The site on this target, a MazF family transcriptional regulator from Pseudonocardiales, poses a problem of mixed chemistry. Acidic and basic side chains lie among nonpolar patches on its strands and loops, so an antibody must cover the nonpolar surface while accommodating charges of both signs.

Target sequence: MRRGEVWRYRSVIEREGRSPLRLILSADSLIASSSVPTVYGAHFADTDPQSLVAVRVGEFGWANLVEIDRPLRSRLIERVGEATTVEMEQIDNALRATFEL

Starting antibody Fv: VH: DVQLQESGPSLVKPSQTLSLTCSVTGDSLTGFYWSWIRKFPGNRLEYMGYVSYDGGTYYNPSLKSRISITRDTSKNQYYLDLNSVTTEDTATYYCANSILDYWGQGTLVTVSA VL: DIVLTQSPATLSVTPGNSVSLSCRASQSIESHLHWYQQKSHESPRLLIKYADSRASGIPSRFRGRGRGTRFRLSINSVETEDFGMYFCQQSYNRPSTFGGGTKLEIK

Predicted structure:
Amino acid sequence: MRRGEVWRYRSVIEREGRSPLRLILSADSLIASSSVPTVYGAHFADTDPQSLVAVRVGEFGWANLVEIDRPLRSRLIERVGEATTVEMEQIDNALRATFEL
Amino acid sequence: DVQLQESGPSLVKPSQTLSLTCSVTGDSLTGFYWSWIRKFPGNRLEYMGYVSYDGGTYYNPSLKSRISITRDTSKNQYYLDLNSVTTEDTATYYCANSILDYWGQGTLVTVSA
Amino acid sequence: DIVLTQSPATLSVTPGNSVSLSCRASQSIESHLHWYQQKSHESPRLLIKYADSRASGIPSRFRGRGRGTRFRLSINSVETEDFGMYFCQQSYNRPSTFGGGTKLEIK
């Protein structure tokens, strides 16, 4: 698991129309820590949220940087892809805007 | 384990609609994206399109308005309809998950008079 | 559309020898290049994802490398079960596209 990967997430409660995907946002050093059971992830939307902090990531939809959660690693069941370098630059810019960095 | 199985007619006449079913076991249609791919005689592969976890679709522009991909989540099946077929649509049709690591066995569809 | 050009079209090899297959993209696709094997009467089988990551259950004699526009699949010490078609596929831009294939056959 590395920053910028797209993973399938198995929620506790399944709801139709909810994205099963998370874009991994945690720094690789945090991901490597065995004592931290969670990582930061952005939700996906299948339609354009028309948000200044939403970024299209390939076929996976729009990573919405106002929708960040902390999934358990055990619920991230499968790596399904990764963002391109250009997409991650856009993600980084959206994160800076979201957090005024 | 995830399994996919194509079903439908093996022979279709020109100008008709080619209709195929993919039955999925071991995973849910609402849990991922699901694709159709075809392989022409001469080993050319073409990605046709997908249906997403919430029913959204993507179609290869080469197929334009001829293609429709739909699903029935209660049966865990998704479908390909290809309209106005010609002999150039003769191919082996595969269903697969969208990262293409699980494929059906493929079904040969011949378009001839 | 992104065009993938595979070469050679056919590669004849004696089992035990090593081979290298090429895939070239019409524009940069970074590392978004995947390799498949397809034997006669079988479905495609994913070998390598994201240029260099072997899929589950793929023998270590299969190795991928490349970035940008030039990619290679290497097969060390070819075995008899390795003969068949090999395809590259890009997932960088929609529509996803495939190369024309390389046939690996016994010499």

Numbering is sequential along each chain, and residues without a heavy-chain or light-chain label belong to the target. All structures and outcomes are computed rather than measured, with effects on binding inferred from the scoring of predicted interfaces. Each step is compared with the baseline, the best design so far.

## Step 1: Heavy-chain 54

Heavy-chain aspartate 54, in CDR-H2, rests against the like-charged Asp46 and is changed to glycine. The result is far superior by the score and becomes the baseline. The glycine backbone hydrogen-bonds to Asp46, and heavy-chain Ile99 gains contact with Phe60. Removing the carboxylate probably relieves repulsion and lets the loop settle.

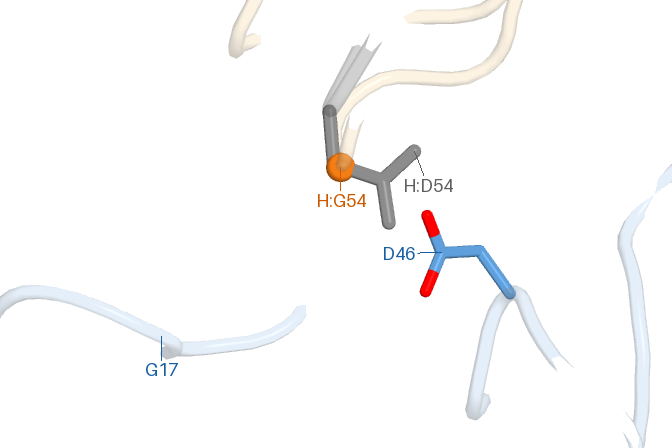
Heavy-chain aspartate 54 to glycine near Gly17 and Asp46, with the old side chain gray, the new residue orange and the target blue. Throughout, dashed lines are the polar contacts of just the one model drawn; the text follows the consensus of the predictions, so the two can differ.

## Step 2: Heavy-chain 53

The substitution is heavy-chain tyrosine 53 to isoleucine. The tyrosine lies against Ser19, Pro20 and Asp46 and hydrogen-bonds to the backbones of Phe44 and Asp46. The variant is inferior. Isoleucine only grazes Asp46, and CDR-H1 loses Arg8, suggesting that the ring and hydroxyl help position the heavy chain.

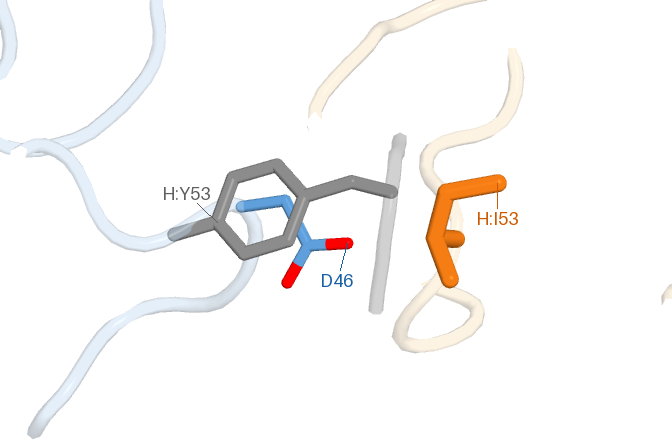
Heavy-chain tyrosine 53 to isoleucine near Asp46, with the old binder overlaid on the new pose.

## Step 3: Light-chain 93

Light-chain asparagine 93, a CDR-L3 residue without persistent target contact, becomes glutamine. The score is essentially unchanged, so the baseline stands. The longer amide finds no steady partner either.

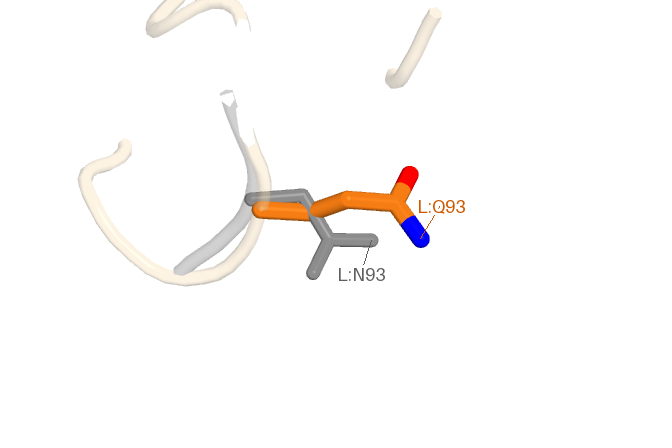
Light-chain asparagine 93 to glutamine, with no target residue close enough to draw.

## Step 4: Heavy-chain 33

In CDR-H1, heavy-chain tyrosine 33 to arginine replaces a ring that contacts Leu21 and Phe60 and hydrogen-bonds to the Phe60 backbone. The designs are comparable by the score, and tyrosine stays. Arginine forms a salt bridge with Glu59, which may offset the lost ring contacts and the loop's rearrangement around Arg8.

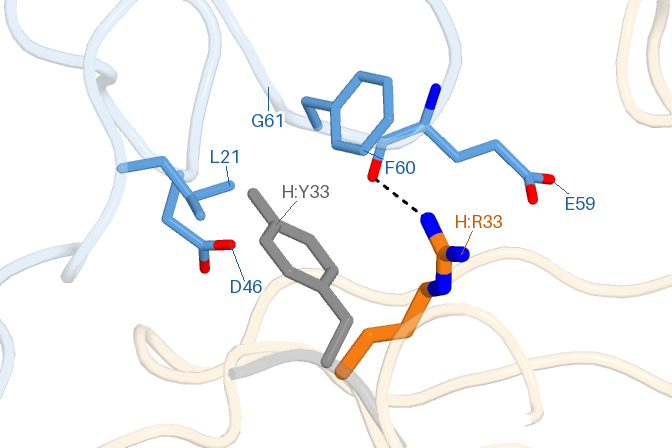
Heavy-chain tyrosine 33 to arginine among Leu21, Glu59 and Phe60.

## Step 5: Heavy-chain 27 and 53

Heavy-chain aspartate 27 to glutamate alters the salt-bridge partner of Arg8, while heavy-chain tyrosine 53 to threonine removes the ring from Ser19 and Pro20. The pair proves inferior. The pose shifts, glutamate ends up near the like-charged Glu14, and threonine scarcely reaches Asp46. Either could be responsible, though the result echoes step 2.

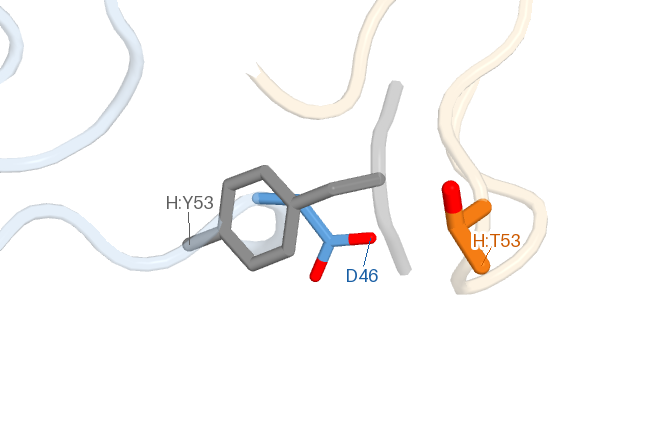
Heavy-chain tyrosine 53 to threonine near Asp46, with the old binder overlaid on the new pose.

## Step 6: Heavy-chain 31, 50, 54 and 98

Four heavy-chain substitutions come together: glycine 31 to arginine, tyrosine 50 to tryptophan, glycine 54 to asparagine and serine 98 to arginine. The glycine backbones bond to Arg8 and Asp46 respectively, the tyrosine engages Arg56 and Glu59, and the serine grazes Glu59. By the score, the combination is inferior. Heavy-chain Arg98 pairs with Glu59, but heavy-chain Arg31 approaches Arg10 and tryptophan loses the Arg56 bond. Those costs may outweigh the new salt bridge.

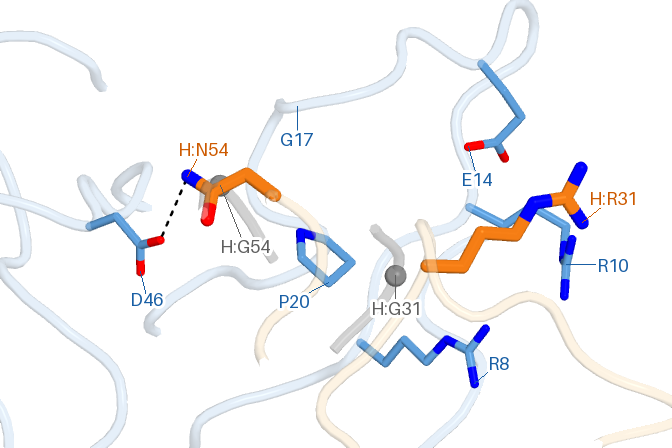
Heavy-chain glycine 31 to arginine and glycine 54 to asparagine, with Arg8, Arg10, Glu14 and Asp46.

## Step 7: Light-chain 92

Light-chain tyrosine 92, which leans on Thr84, is changed to aspartate. This design is far inferior. Aspartate hardly reaches Thr84, and a small charged group is probably a poor replacement for a broad aromatic surface.

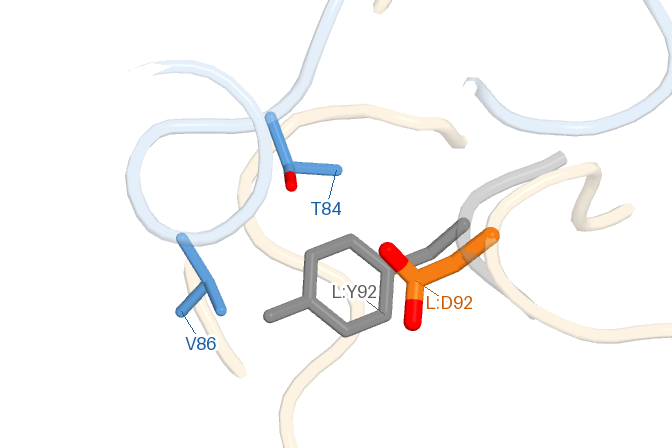
Light-chain tyrosine 92 to aspartate beside Thr84 and Val86.

## Step 8: Heavy-chain 54 and 99

Heavy-chain glycine 54 to aspartate restores the original acid where the backbone bonds to Asp46. Heavy-chain isoleucine 99 to proline alters the CDR-H3 residue covering Phe60 and Val80. The outcome is far inferior. In a shifted pose, aspartate bonds to Trp62 and proline meets Glu59. Step 1 already disfavors the aspartate, and lost nonpolar packing may add to the cost.

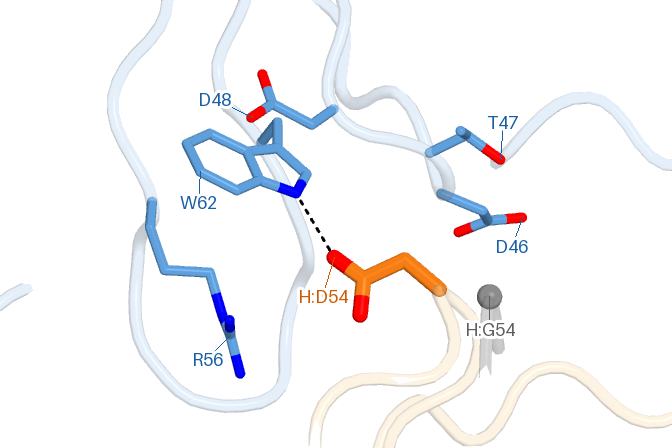
Heavy-chain glycine 54 to aspartate near Asp46 and Trp62, with the old binder overlaid on the new pose.

## Step 9: Heavy-chain 33 and 56

Heavy-chain tyrosine 33 to proline removes the ring from Leu21 and Phe60, and heavy-chain glycine 56 to asparagine adds an amide where there was only marginal contact with Asp46. The pair is superior by the score, and both enter the baseline. Proline rests on Glu59, while asparagine hydrogen-bonds to the side chain and backbone of Asp46. A neutral donor plausibly suits that acid, although neither substitution is tested alone.

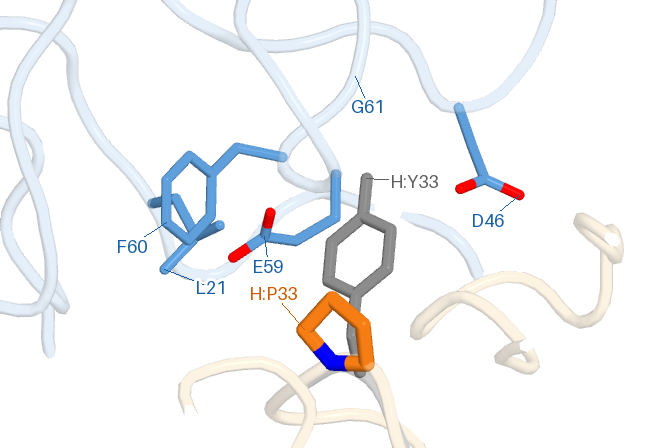
Heavy-chain tyrosine 33 to proline near Leu21, Glu59 and Phe60.

## Step 10: Heavy-chain 27 and 55, light-chain 50 and 53

Heavy-chain aspartate 27 to glutamate and glycine 55 to aspartate accompany light-chain tyrosine 50 to serine and serine 53 to arginine. In order, the old residues pair with Arg8, graze Asp46, cover Gly81 and Glu82, and graze Arg79. The variant is far inferior, and no reliable complex is predicted. Like charges near Asp46 and Arg79, or the missing ring, are possible causes.

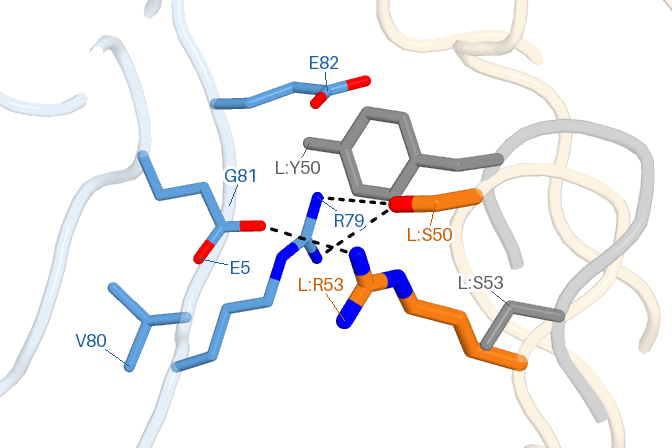
Light-chain tyrosine 50 to serine and serine 53 to arginine near Arg79, Gly81 and Glu82.

## Step 11: Heavy-chain 52 and 54

Heavy-chain serine 52 to threonine is combined with heavy-chain glycine 54 to serine. In this baseline, the serine hydrogen-bonds to Asp46 and the glycine only brushes it. The score rates the pair far inferior. Both new residues bond to and press against Asp46, while heavy-chain Phe32 loses Leu21. The contacts do not readily explain so large a decline.

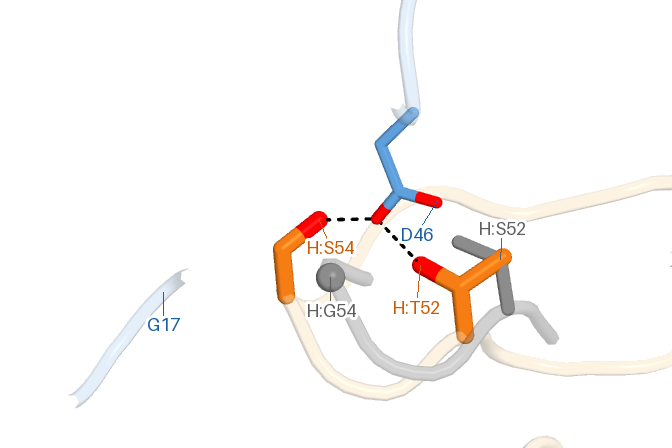
Heavy-chain serine 52 to threonine and glycine 54 to serine near Gly17 and Asp46.

## Step 12: Heavy-chain 52 and 101, light-chain 93 and 94

Heavy-chain serine 52 to threonine, at the Asp46 contact, recurs with heavy-chain aspartate 101 to arginine, light-chain asparagine 93 to glutamine and light-chain arginine 94 to tyrosine. The aspartate lies near Glu78 and the arginine near Arg56, both like-charge pairings, while the asparagine has no steady partner. The result is superior, and all four are carried forward.

Heavy-chain Arg101 forms a salt bridge with Glu78 and bonds to the Arg79 backbone. Neither new light-chain residue makes lasting contact. Relief of both repulsions is a plausible but unisolated explanation. Threonine again engages Asp46, and its tolerance here casts suspicion on heavy-chain Ser54 in step 11.

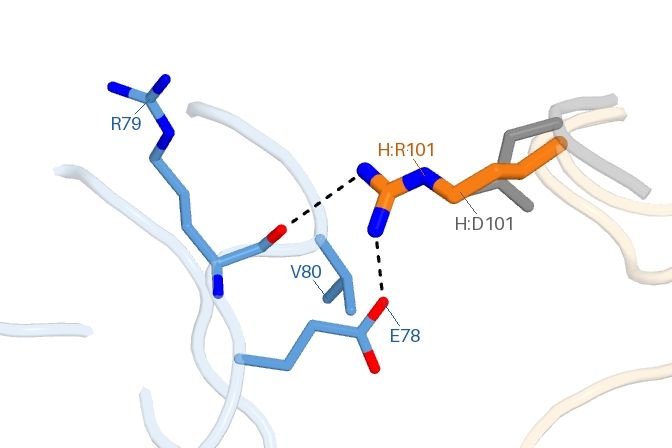
Heavy-chain aspartate 101 to arginine beside Glu78, Arg79 and Val80.

## Step 13: Heavy-chain 53, 54 and 98, light-chain 49

Heavy-chain tyrosine 53 to histidine and glycine 54 to tyrosine alter the contacts around Pro20 and Asp46. Heavy-chain serine 98 to alanine changes a Glu59 contact, and light-chain lysine 49 to methionine removes a positive charge near Arg79. Together they are far inferior. Histidine retains only Pro20, the new tyrosine lies on Ser19 and Asp46, and heavy-chain Asn56 loses its Asp46 bond. Disruption of CDR-H2 may mask any electrostatic benefit.

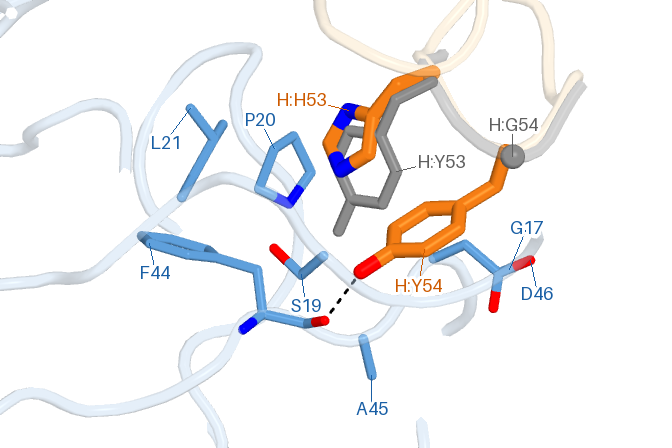
Heavy-chain tyrosine 53 to histidine and glycine 54 to tyrosine near Ser19, Pro20 and Asp46.

## Step 14: Heavy-chain 31 and 52

Heavy-chain glycine 31 to asparagine and threonine 52 to aspartate replace residues that hydrogen-bond to Arg8 and Asp46, respectively. A far inferior design results. Both bonds disappear, asparagine meets Pro20, and heavy-chain Tyr53 moves toward Phe60. Exchanging a donor for an acid beside Asp46 likely contributes.

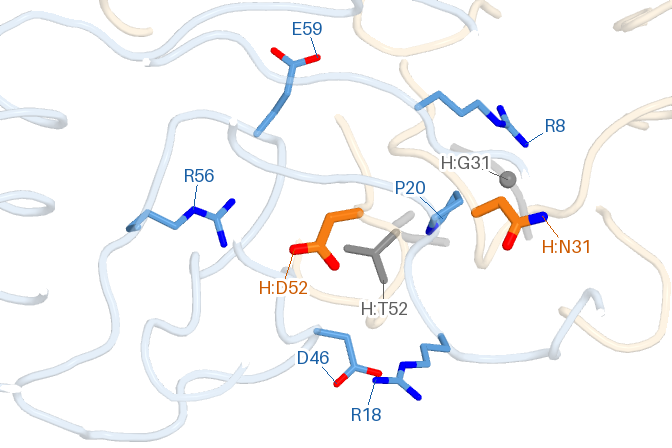
Heavy-chain glycine 31 to asparagine and threonine 52 to aspartate near Arg8, Pro20 and Asp46.

## Step 15: Light-chain 92

Light-chain tyrosine 92 to arginine again replaces the ring on Thr84. It is inferior by the score, though less severely than aspartate. The long side chain keeps contact with Thr84, apparently recovering only part of what the ring provides.

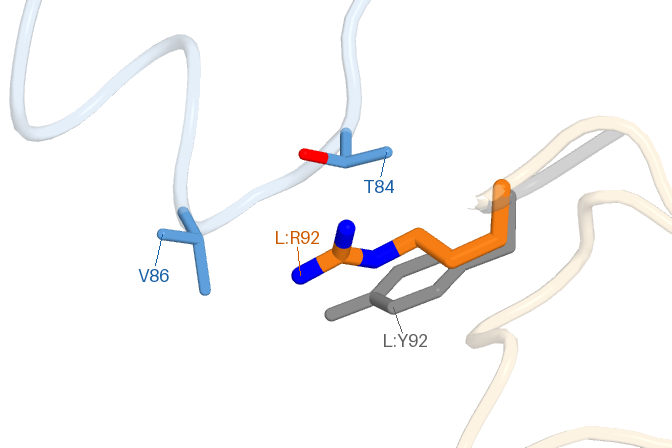
Light-chain tyrosine 92 to arginine beside Thr84 and Val86.

## Step 16: Heavy-chain 53, 56 and 99, light-chain 30

Heavy-chain tyrosine 53 to methionine, asparagine 56 to tyrosine and isoleucine 99 to phenylalanine change residues that contact Pro20, Asp46 and Phe60, among others. Light-chain glutamate 30 to glutamine alters a hydrogen-bond partner of Thr85. The combination is far inferior and yields no dependable pose. Several interactions may fail together, so no single cause can be assigned.

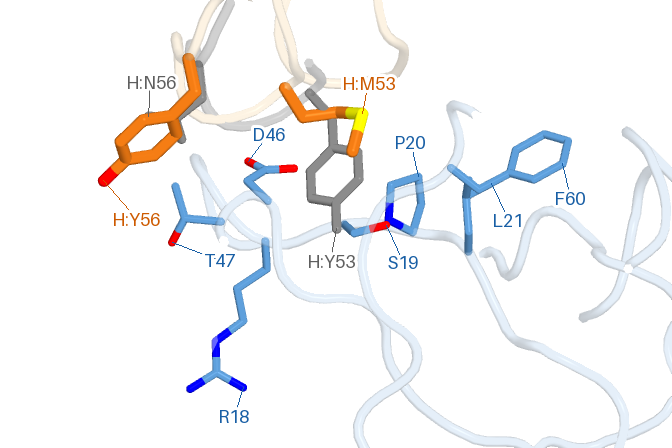
Heavy-chain tyrosine 53 to methionine and asparagine 56 to tyrosine near Pro20, Asp46 and Thr47.

## What the predictions favor

The best design comes from step 12. It is far superior to the start by the score, and its interface is confidently predicted. It carries heavy-chain Pro33, Thr52, Gly54, Asn56 and Arg101, with light-chain Gln93 and Tyr94.

Final antibody Fv: VH: DVQLQESGPSLVKPSQTLSLTCSVTGDSLTGFPWSWIRKFPGNRLEYMGYVTYGGNTYYNPSLKSRISITRDTSKNQYYLDLNSVTTEDTATYYCANSILRYWGQGTLVTVSA VL: DIVLTQSPATLSVTPGNSVSLSCRASQSIESHLHWYQQKSHESPRLLIKYADSRASGIPSRFRGRGRGTRFRLSINSVETEDFGMYFCQQSYQYPSTFGGGTKLEIK

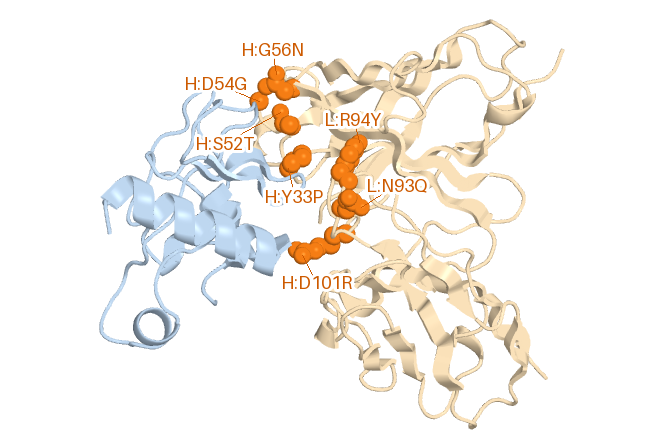
The final complex, with the target pale blue, the binder pale orange and side chains that differ from the start as orange spheres.

Around Asp46, the predictions favor neutral hydrogen-bond donors at heavy-chain positions 52 and 56 and glycine at 54. They favor aromatic cover from heavy-chain Tyr53 over Ser19 and Pro20, and from light-chain Tyr92 over Thr84. With less direct evidence, they support a cation at heavy-chain 101 facing Glu78 and a neutral residue at light-chain 94.

The modelled interface also rests on heavy-chain Asp27 pairing with Arg8, heavy-chain Phe32 and Ile99 covering Leu21, Phe60 and Val80, light-chain Tyr50 covering Gly81 and Glu82, and light-chain Glu30 bonding to Thr85, although none of these is tested alone. The changes to avoid are acids beside Asp46, side chains at heavy-chain 54, and loss of the tyrosine at heavy-chain 53 or light-chain 92.